# Swapping side chains on a minibinder for the bS18 acetyltransferase

The target is [ribosomal protein bS18]-alanine N-acetyltransferase from Eubacteriales.

Target sequence: MTSITKMQKCHTYEVAEVEKACFSKPWSQKAIEAELSNSSAQFYVLTAASQVIGYCGMHIAADEAYIANIAVLPEHQGKGCGKKLTSHLVKTAKEKGCSFITLEVRPSNTKAVALYKNLGFEENGRRKGFYTSPTEDALIMTLNFN

Starting binder sequence: QLFDPGGMSPENRRLYPGFFVLRAKMRAGIPLTPEDRAALERHLDEAEPPVRRLIEEILAEEAQ

The two are predicted to dock like this:
Amino acid sequence: MTSITKMQKCHTYEVAEVEKACFSKPWSQKAIEAELSNSSAQFYVLTAASQVIGYCGMHIAADEAYIANIAVLPEHQGKGCGKKLTSHLVKTAKEKGCSFITLEVRPSNTKAVALYKNLGFEENGRRKGFYTSPTEDALIMTLNFN
Amino acid sequence: QLFDPGGMSPENRRLYPGFFVLRAKMRAGIPLTPEDRAALERHLDEAEPPVRRLIEEILAEEAQ
Repeated sequence: MTSITKMQKCHTYEVAEVEKACFSKPWSQKAIEAELSNSSAQFYVLTAASQVIGYCGMHIAADEAYIANIAVLPEHQGKGCGKKLTSHLVKTAKEKGCSFITLEVRPSNTKAVALYKNLGFEENGRRKGFYTSPTEDALIMTLNFN
Repeated sequence: QLFDPGGMSPENRRLYPGFFVLRAKMRAGIPLTPEDRAALERHLDEAEPPVRRLIEEILAEEAQ
């Protein structure tokens, strides 16, 4: 059984461990803690048996939501955790009155693209050379709430 | 299911959301403060492409 709760300072060590497991250039615990003081930031943790196994975050300003991070520990991937985290951000942005929620994704990340399409995101742009290692454009995907 | 931040450095991963917030506020009619403008200009030459492009978009929109 997994649950999603708002990220608190007590989670930040484990979130830093998720970062190290998922990214070649991870955030430090201090950087994660600093983000909790950002008034535009909306960060959440996914827990199983009291262990943080993933996290996500977005920024909201005015009526726009931008997904910043979604990460799940490798051993917990492929079990719907990414969908749970993404769905929580979508639900939260809608509840807060946003006009839309948007993100960047590699076009080659076909599993993520399919996940976002199934949640109602649509392609609405592209950013040249957005990604490195390897170089790739970003697909911009947006879910409009009307 | 995996999110990929694209290999951006930790610093640029932190900067990108903050500049996105500035753009959203500006589009909502909230003018950039002198501090905001100084931050955009300070990072313009050193930012990685994703952040640099966002800074350029903000500056272009402000000039309109």

Every structure and binding effect here is inferred by computation, and none has been observed in an experiment.

## Position 3 and the helices

Round 1. Do F3Q, A24W and R53W together favour binding or disfavour it?

Prediction: They strongly disfavour it. In the starting binder, F3 in the N-terminal loop lies against the target's A68, N69 and I70. A24 in helix 1 meets the target's A61 and E64, while R53 in helix 3 hydrogen-bonds to the target's K128 backbone. The variant has no reliable pose, so the lost ring and the added tryptophan bulk are both suspects.

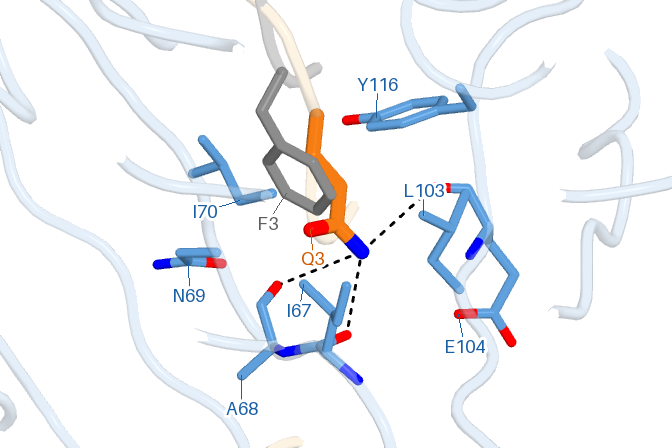
F3Q near the target's A68, N69 and I70, with the old side chain in gray, the new one in orange and target residues in blue. These views use one predicted model apiece and draw its polar contacts as dashes; a bond that most other predictions lack is treated as absent in the text.

Round 2. What do F3V and R27Y do to binding?

Prediction: They impair it severely, leaving no trustworthy pose. R27 in helix 1 only grazes the target's E64, so suspicion leans toward F3V. Valine is hydrophobic but may be too short to cover the same surface as phenylalanine.

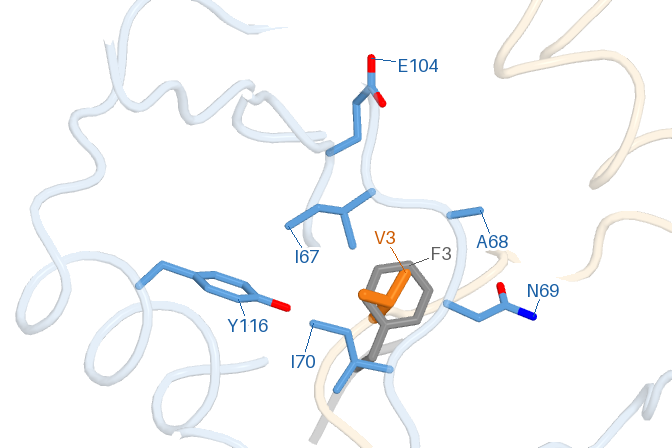
F3V beside target residues I67 to I70.

Round 3. True or false: F3H, P10M, P17Y and P49Y make this a weaker binder?

Prediction: True, much weaker. Histidine keeps a ring at position 3, though a more polar one. Also replaced are the binder's prolines against the target's K25 (P10) and H59 (P17), and one that skims its G129 (P49). With no dependable pose, these effects cannot be separated.

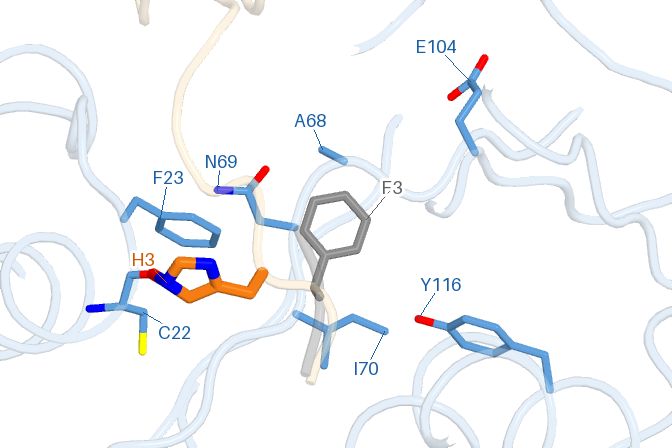
F3H with the target's F23, A68, N69 and I70.

Round 4. Is D4Q with Y16I, F20W and V21L a gain-of-affinity combination?

Prediction: No, affinity falls sharply and the pose is uncertain. The swaps remove D4's salt bridge to the target's R106 and the Y16 hydroxyl that bonds to its E104 and R127. They also enlarge F20 and V21, which rest on the target's Y66 and A61 respectively and may lack spare room. The starting design remains the running best.

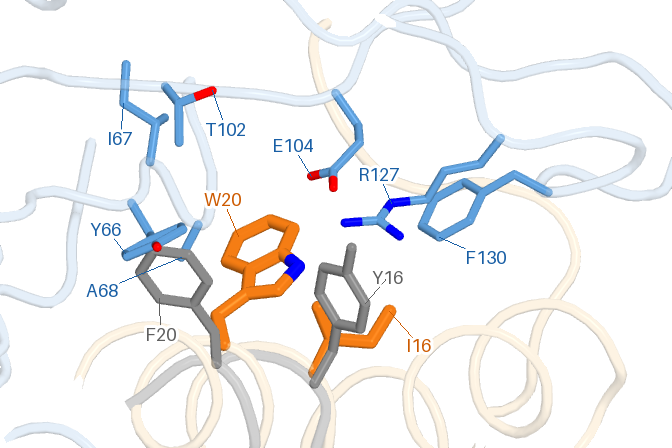
F20W and Y16I among the target's Y66, E104, R127 and F130.

## The N-terminal loop and its surroundings

Round 5. Do P5K and P17M favour binding or disfavour it?

Prediction: They strongly favour it, and both enter the running best. P5 touched only the target's F23. K5 keeps that contact, adds the target's N69 and takes over the salt bridge to its E19 from the binder's R13. In helix 1, M17 extends beyond the target's H59 to Y66 and A68. Both longer side chains plausibly help, although the binder's G6 loses its hydrogen bonds to the target's T132.

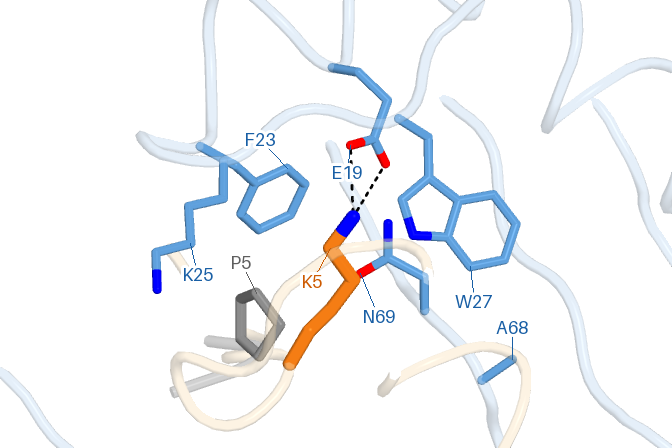
P5K near the target's E19, F23 and N69.

Round 6. What do F3L, P10T and V21I do to binding?

Prediction: They impair it greatly, and no convincing pose emerges. In the running best, F3 covers target residues I67 to I70, P10 sits on its K25 and W27, and V21 fits against its S40, H59 and A61. Even these modest swaps may upset a close fit.

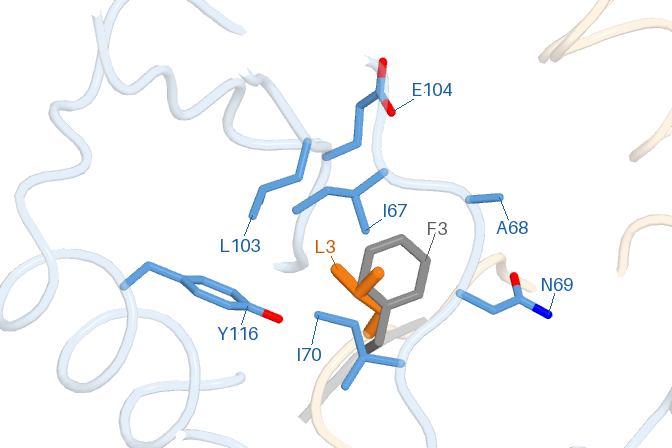
F3L alongside the target's I67 to I70 and Y116.

Round 7. True or false: L2I and D4W weaken binding?

Prediction: True, by a wide margin. The binder's L2 nestles among the target's G82, A112, L115 and Y116, while D4 pairs with its R106. Isoleucine branches closer to the backbone and tryptophan has no charge. Either could matter, but no credible pose is available to check.

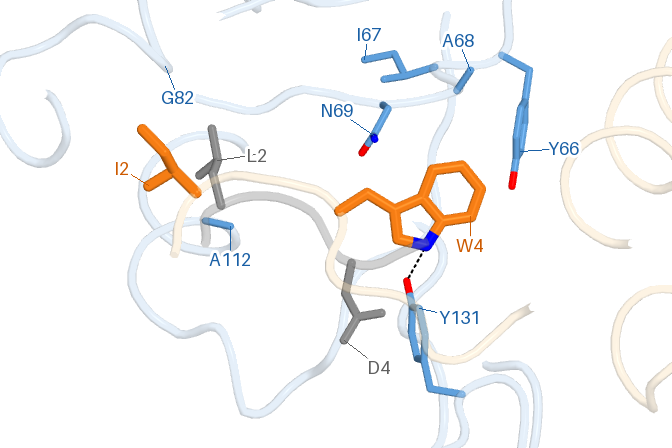
L2I and D4W with the target's N69, G82, A112 and Y131.

## The middle of helix 1

Round 8. Do F20H, V21Y and P50V bring a gain in affinity?

Prediction: No, they bring a large loss. H20 stays on the target's Y66 and gains a hydrogen bond to its R127, and V50 in helix 3 keeps proline's contact with the target's F130. Y21, however, leaves the target's S40, H59 and A61 for A62, and the binder shifts. Tyrosine may be too big for valine's place.

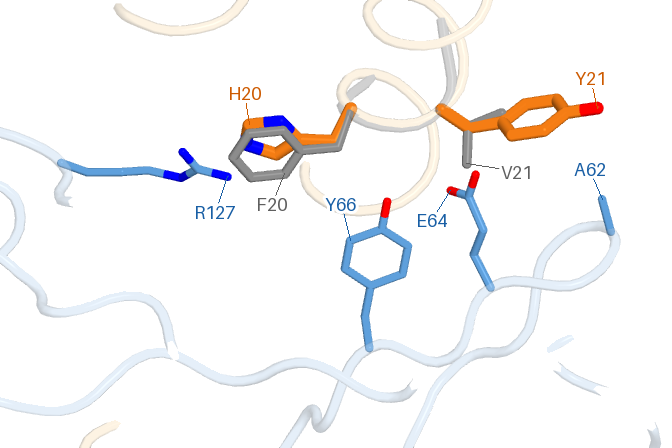
V21Y and F20H near the target's A62, Y66 and R127, with the old binder laid onto the new pose.

Round 9. Do L2M, F3L, F20H and V21T favour binding or disfavour it?

Prediction: They disfavour it. H20 and T21 preserve most of the earlier helix contacts, but the loop loosens. M2 leaves leucine's pocket and only brushes the target's I70 and N109. L3 touches the target's N69 and Y116 while giving up I67, A68 and I70. That lost packing is a likely cause.

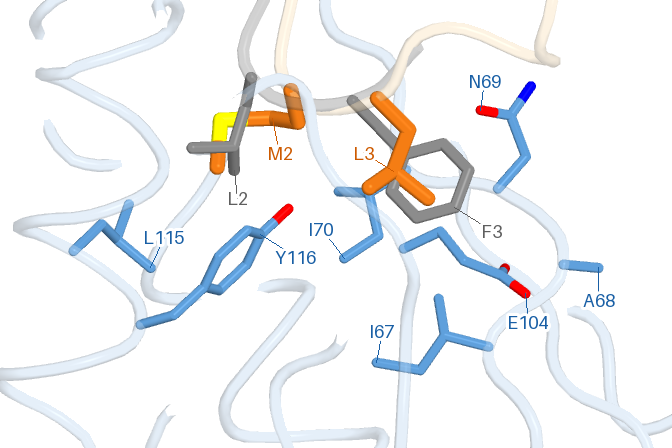
L2M and F3L by the target's I67 to I70, L115 and Y116.

## The N-terminal tip

Round 10. What do L2S, G7N and Y16L do to binding?

Prediction: They impair it heavily. Small, polar S2 abandons the pocket for the target's A71, and the binder's K5 loses its salt bridge. L16 retains the target's F130 but cannot make tyrosine's hydrogen bonds. N7 adds a bond to the target's T132 backbone, apparently too little to compensate.

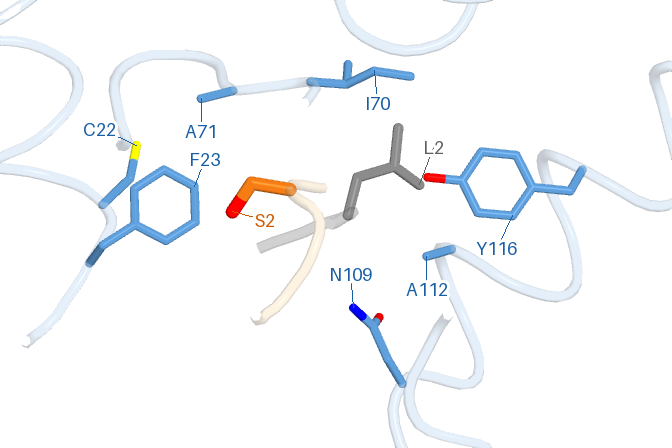
L2S with the target's A71, A112 and Y116.

Round 11. True or false: L2I, F20Y and R53Y give a weaker binder?

Prediction: True, far weaker. Y20 still lies on the target's Y66, and Y53 gains a hold on its K128. But I2 keeps only the target's A112 from leucine's pocket, and its backbone bond moves from Y116 to N109. The binder's K5 also loses the target's E19, F23 and N69, suggesting that leucine's shape positions the wider loop.

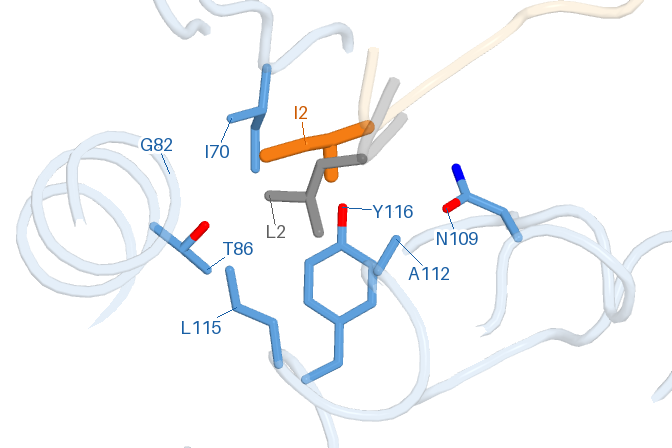
L2I near the target's N109, A112, L115 and Y116.

Round 12. Is Q1L with R23H and R53L a gain-of-affinity combination?

Prediction: No, it reduces affinity. L1 adds packing on the target's F23 but loses glutamine's hydrogen bond to its V72 backbone. H23 in helix 1 bonds to the target's R127 in place of Y66, and L53 remains peripheral. The binder's M17 also slips off the target's A68. These mixed changes offer no clear explanation.

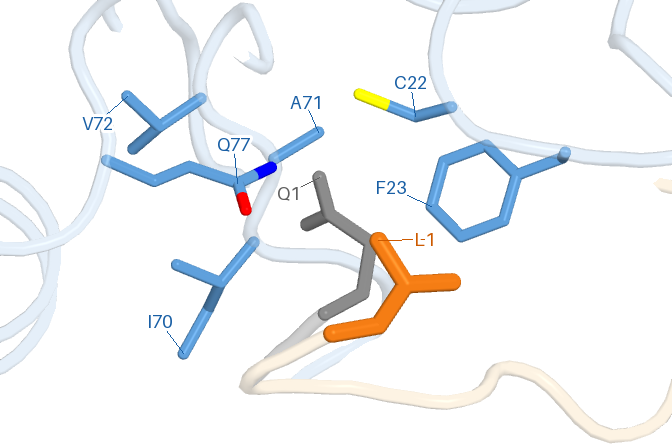
Q1L beside the target's C22, F23 and V72.

## Around the target's R106 and R127 to S133

Round 13. Do G7D, F20Y and R53E favour binding or disfavour it?

Prediction: They favour it, and all three join the running best. D7 keeps glycine's backbone bond to the target's K25 and adds hydrogen bonds to its T132 and S133. Y20 now bonds to the target's R127. E53, replacing an arginine that hardly reached the target, forms a salt bridge with R127, as does the binder's E57. Acidic and hydroxyl groups should suit that positive side chain, though F20Y made no such bond in round 11.

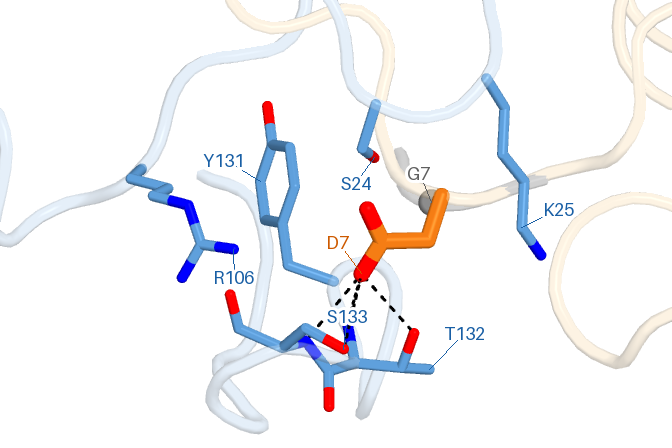
G7D near the target's K25, T132 and S133.

Round 14. What do G6S, Y16F, L40M and A47G do to binding?

Prediction: They enhance it, and all are carried into the running best. S6 rests on the target's F130, which glycine scarcely reached. F16 keeps tyrosine's packing on the target's E104, R127 and F130 without the hydroxyl, and the binder's Y20 now also bonds to E104. M40 in helix 2 and G47 in a loop make no stable target contact, before or after. The binder's D4 gains bonds to the target's R106 backbone and N109, perhaps offsetting the loss of E53's salt bridge.

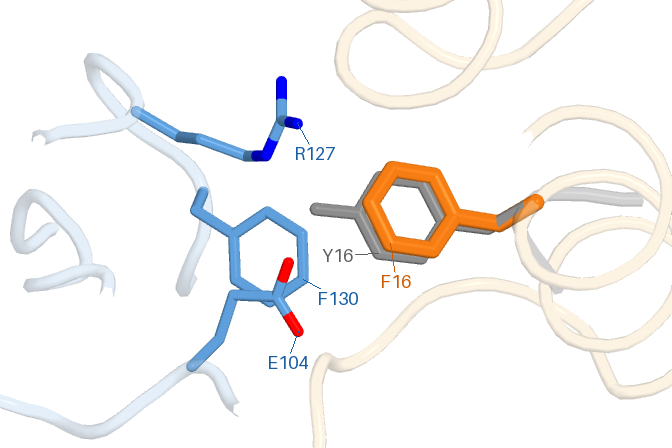
Y16F among the target's E104, R127 and F130.

Round 15. True or false: K5P, F16L, Y20L and V21F weaken binding?

Prediction: True, drastically, with no reliable pose left. Proline cannot supply K5's salt bridge to the target's E19. The leucines remove the rings lying against its E104 and R127, and F21 may crowd its H59 and A61. Any of these could contribute.

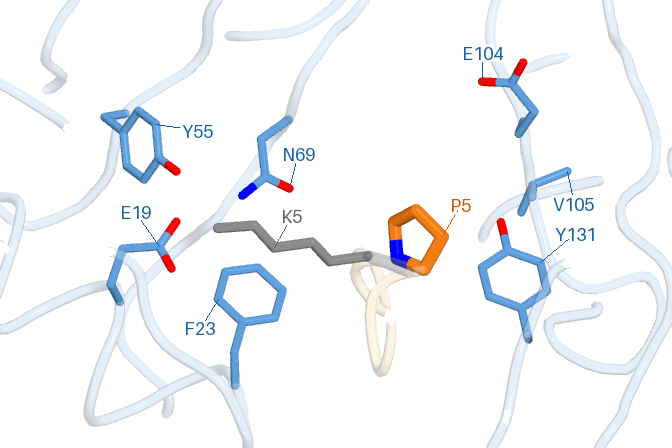
K5P with the target's E19, F23 and N69.

Round 16. Do D4I and R14F bring a gain in affinity?

Prediction: No, affinity drops. Position 14 in helix 1 only skims the target's E35 either way. I4 trades aspartate's hydrogen bonds to the target's R106, N109 and Y131 for contact with Y116, and the binder's Q1, L2 and F3 each lose some grip. This suggests that D4 anchors the loop.

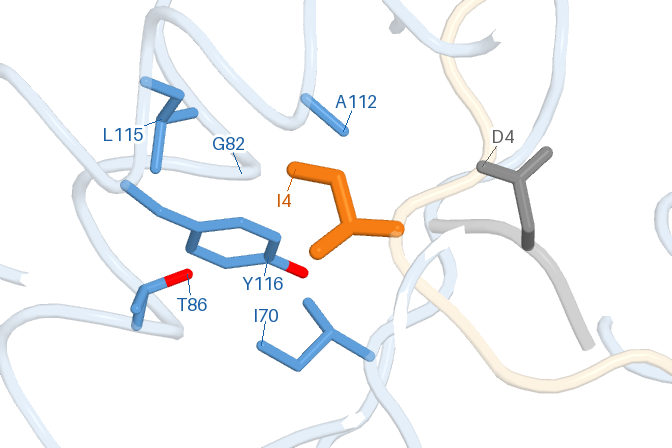
D4I near the target's I70, L115 and Y116, with the old binder laid onto the new pose.

## What this target wants

The overall best is the round 14 design, predicted to bind far better than the start. It carries P5K, G6S, G7D, Y16F, P17M, F20Y, L40M, A47G and R53E.

Final binder sequence: QLFDKSDMSPENRRLFMGFYVLRAKMRAGIPLTPEDRAAMERHLDEGEPPVRELIEEILAEEAQ

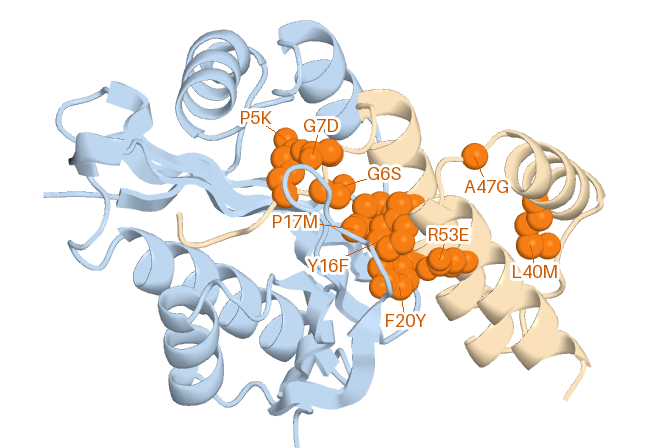
The final complex, with the target in pale blue, the binder in pale orange and side chains that differ from the start as orange spheres.

In the binder's N-terminal loop, the predictions favour leucine at 2 for the pocket by the target's A112 and L115, and phenylalanine at 3 across its I67 to I70. They also favour aspartate at 4 by the target's R106 and N109, lysine at 5 for its E19, serine at 6 against its F130, and aspartate at 7 by its T132.

Along helix 1, they favour aromatic rings at 16 and 20 against the target's E104 and R127, with a hydroxyl at 20. The target's H59 appears to suit methionine at 17 and a compact valine at 21, while the binder's E57 in helix 3 supplies an acidic partner for the target's R127.

The models argue against replacing L2, F3 or D4, putting an aliphatic side chain at 16, or enlarging V21. Every swap came with others, so these preferences are inferences from combinations.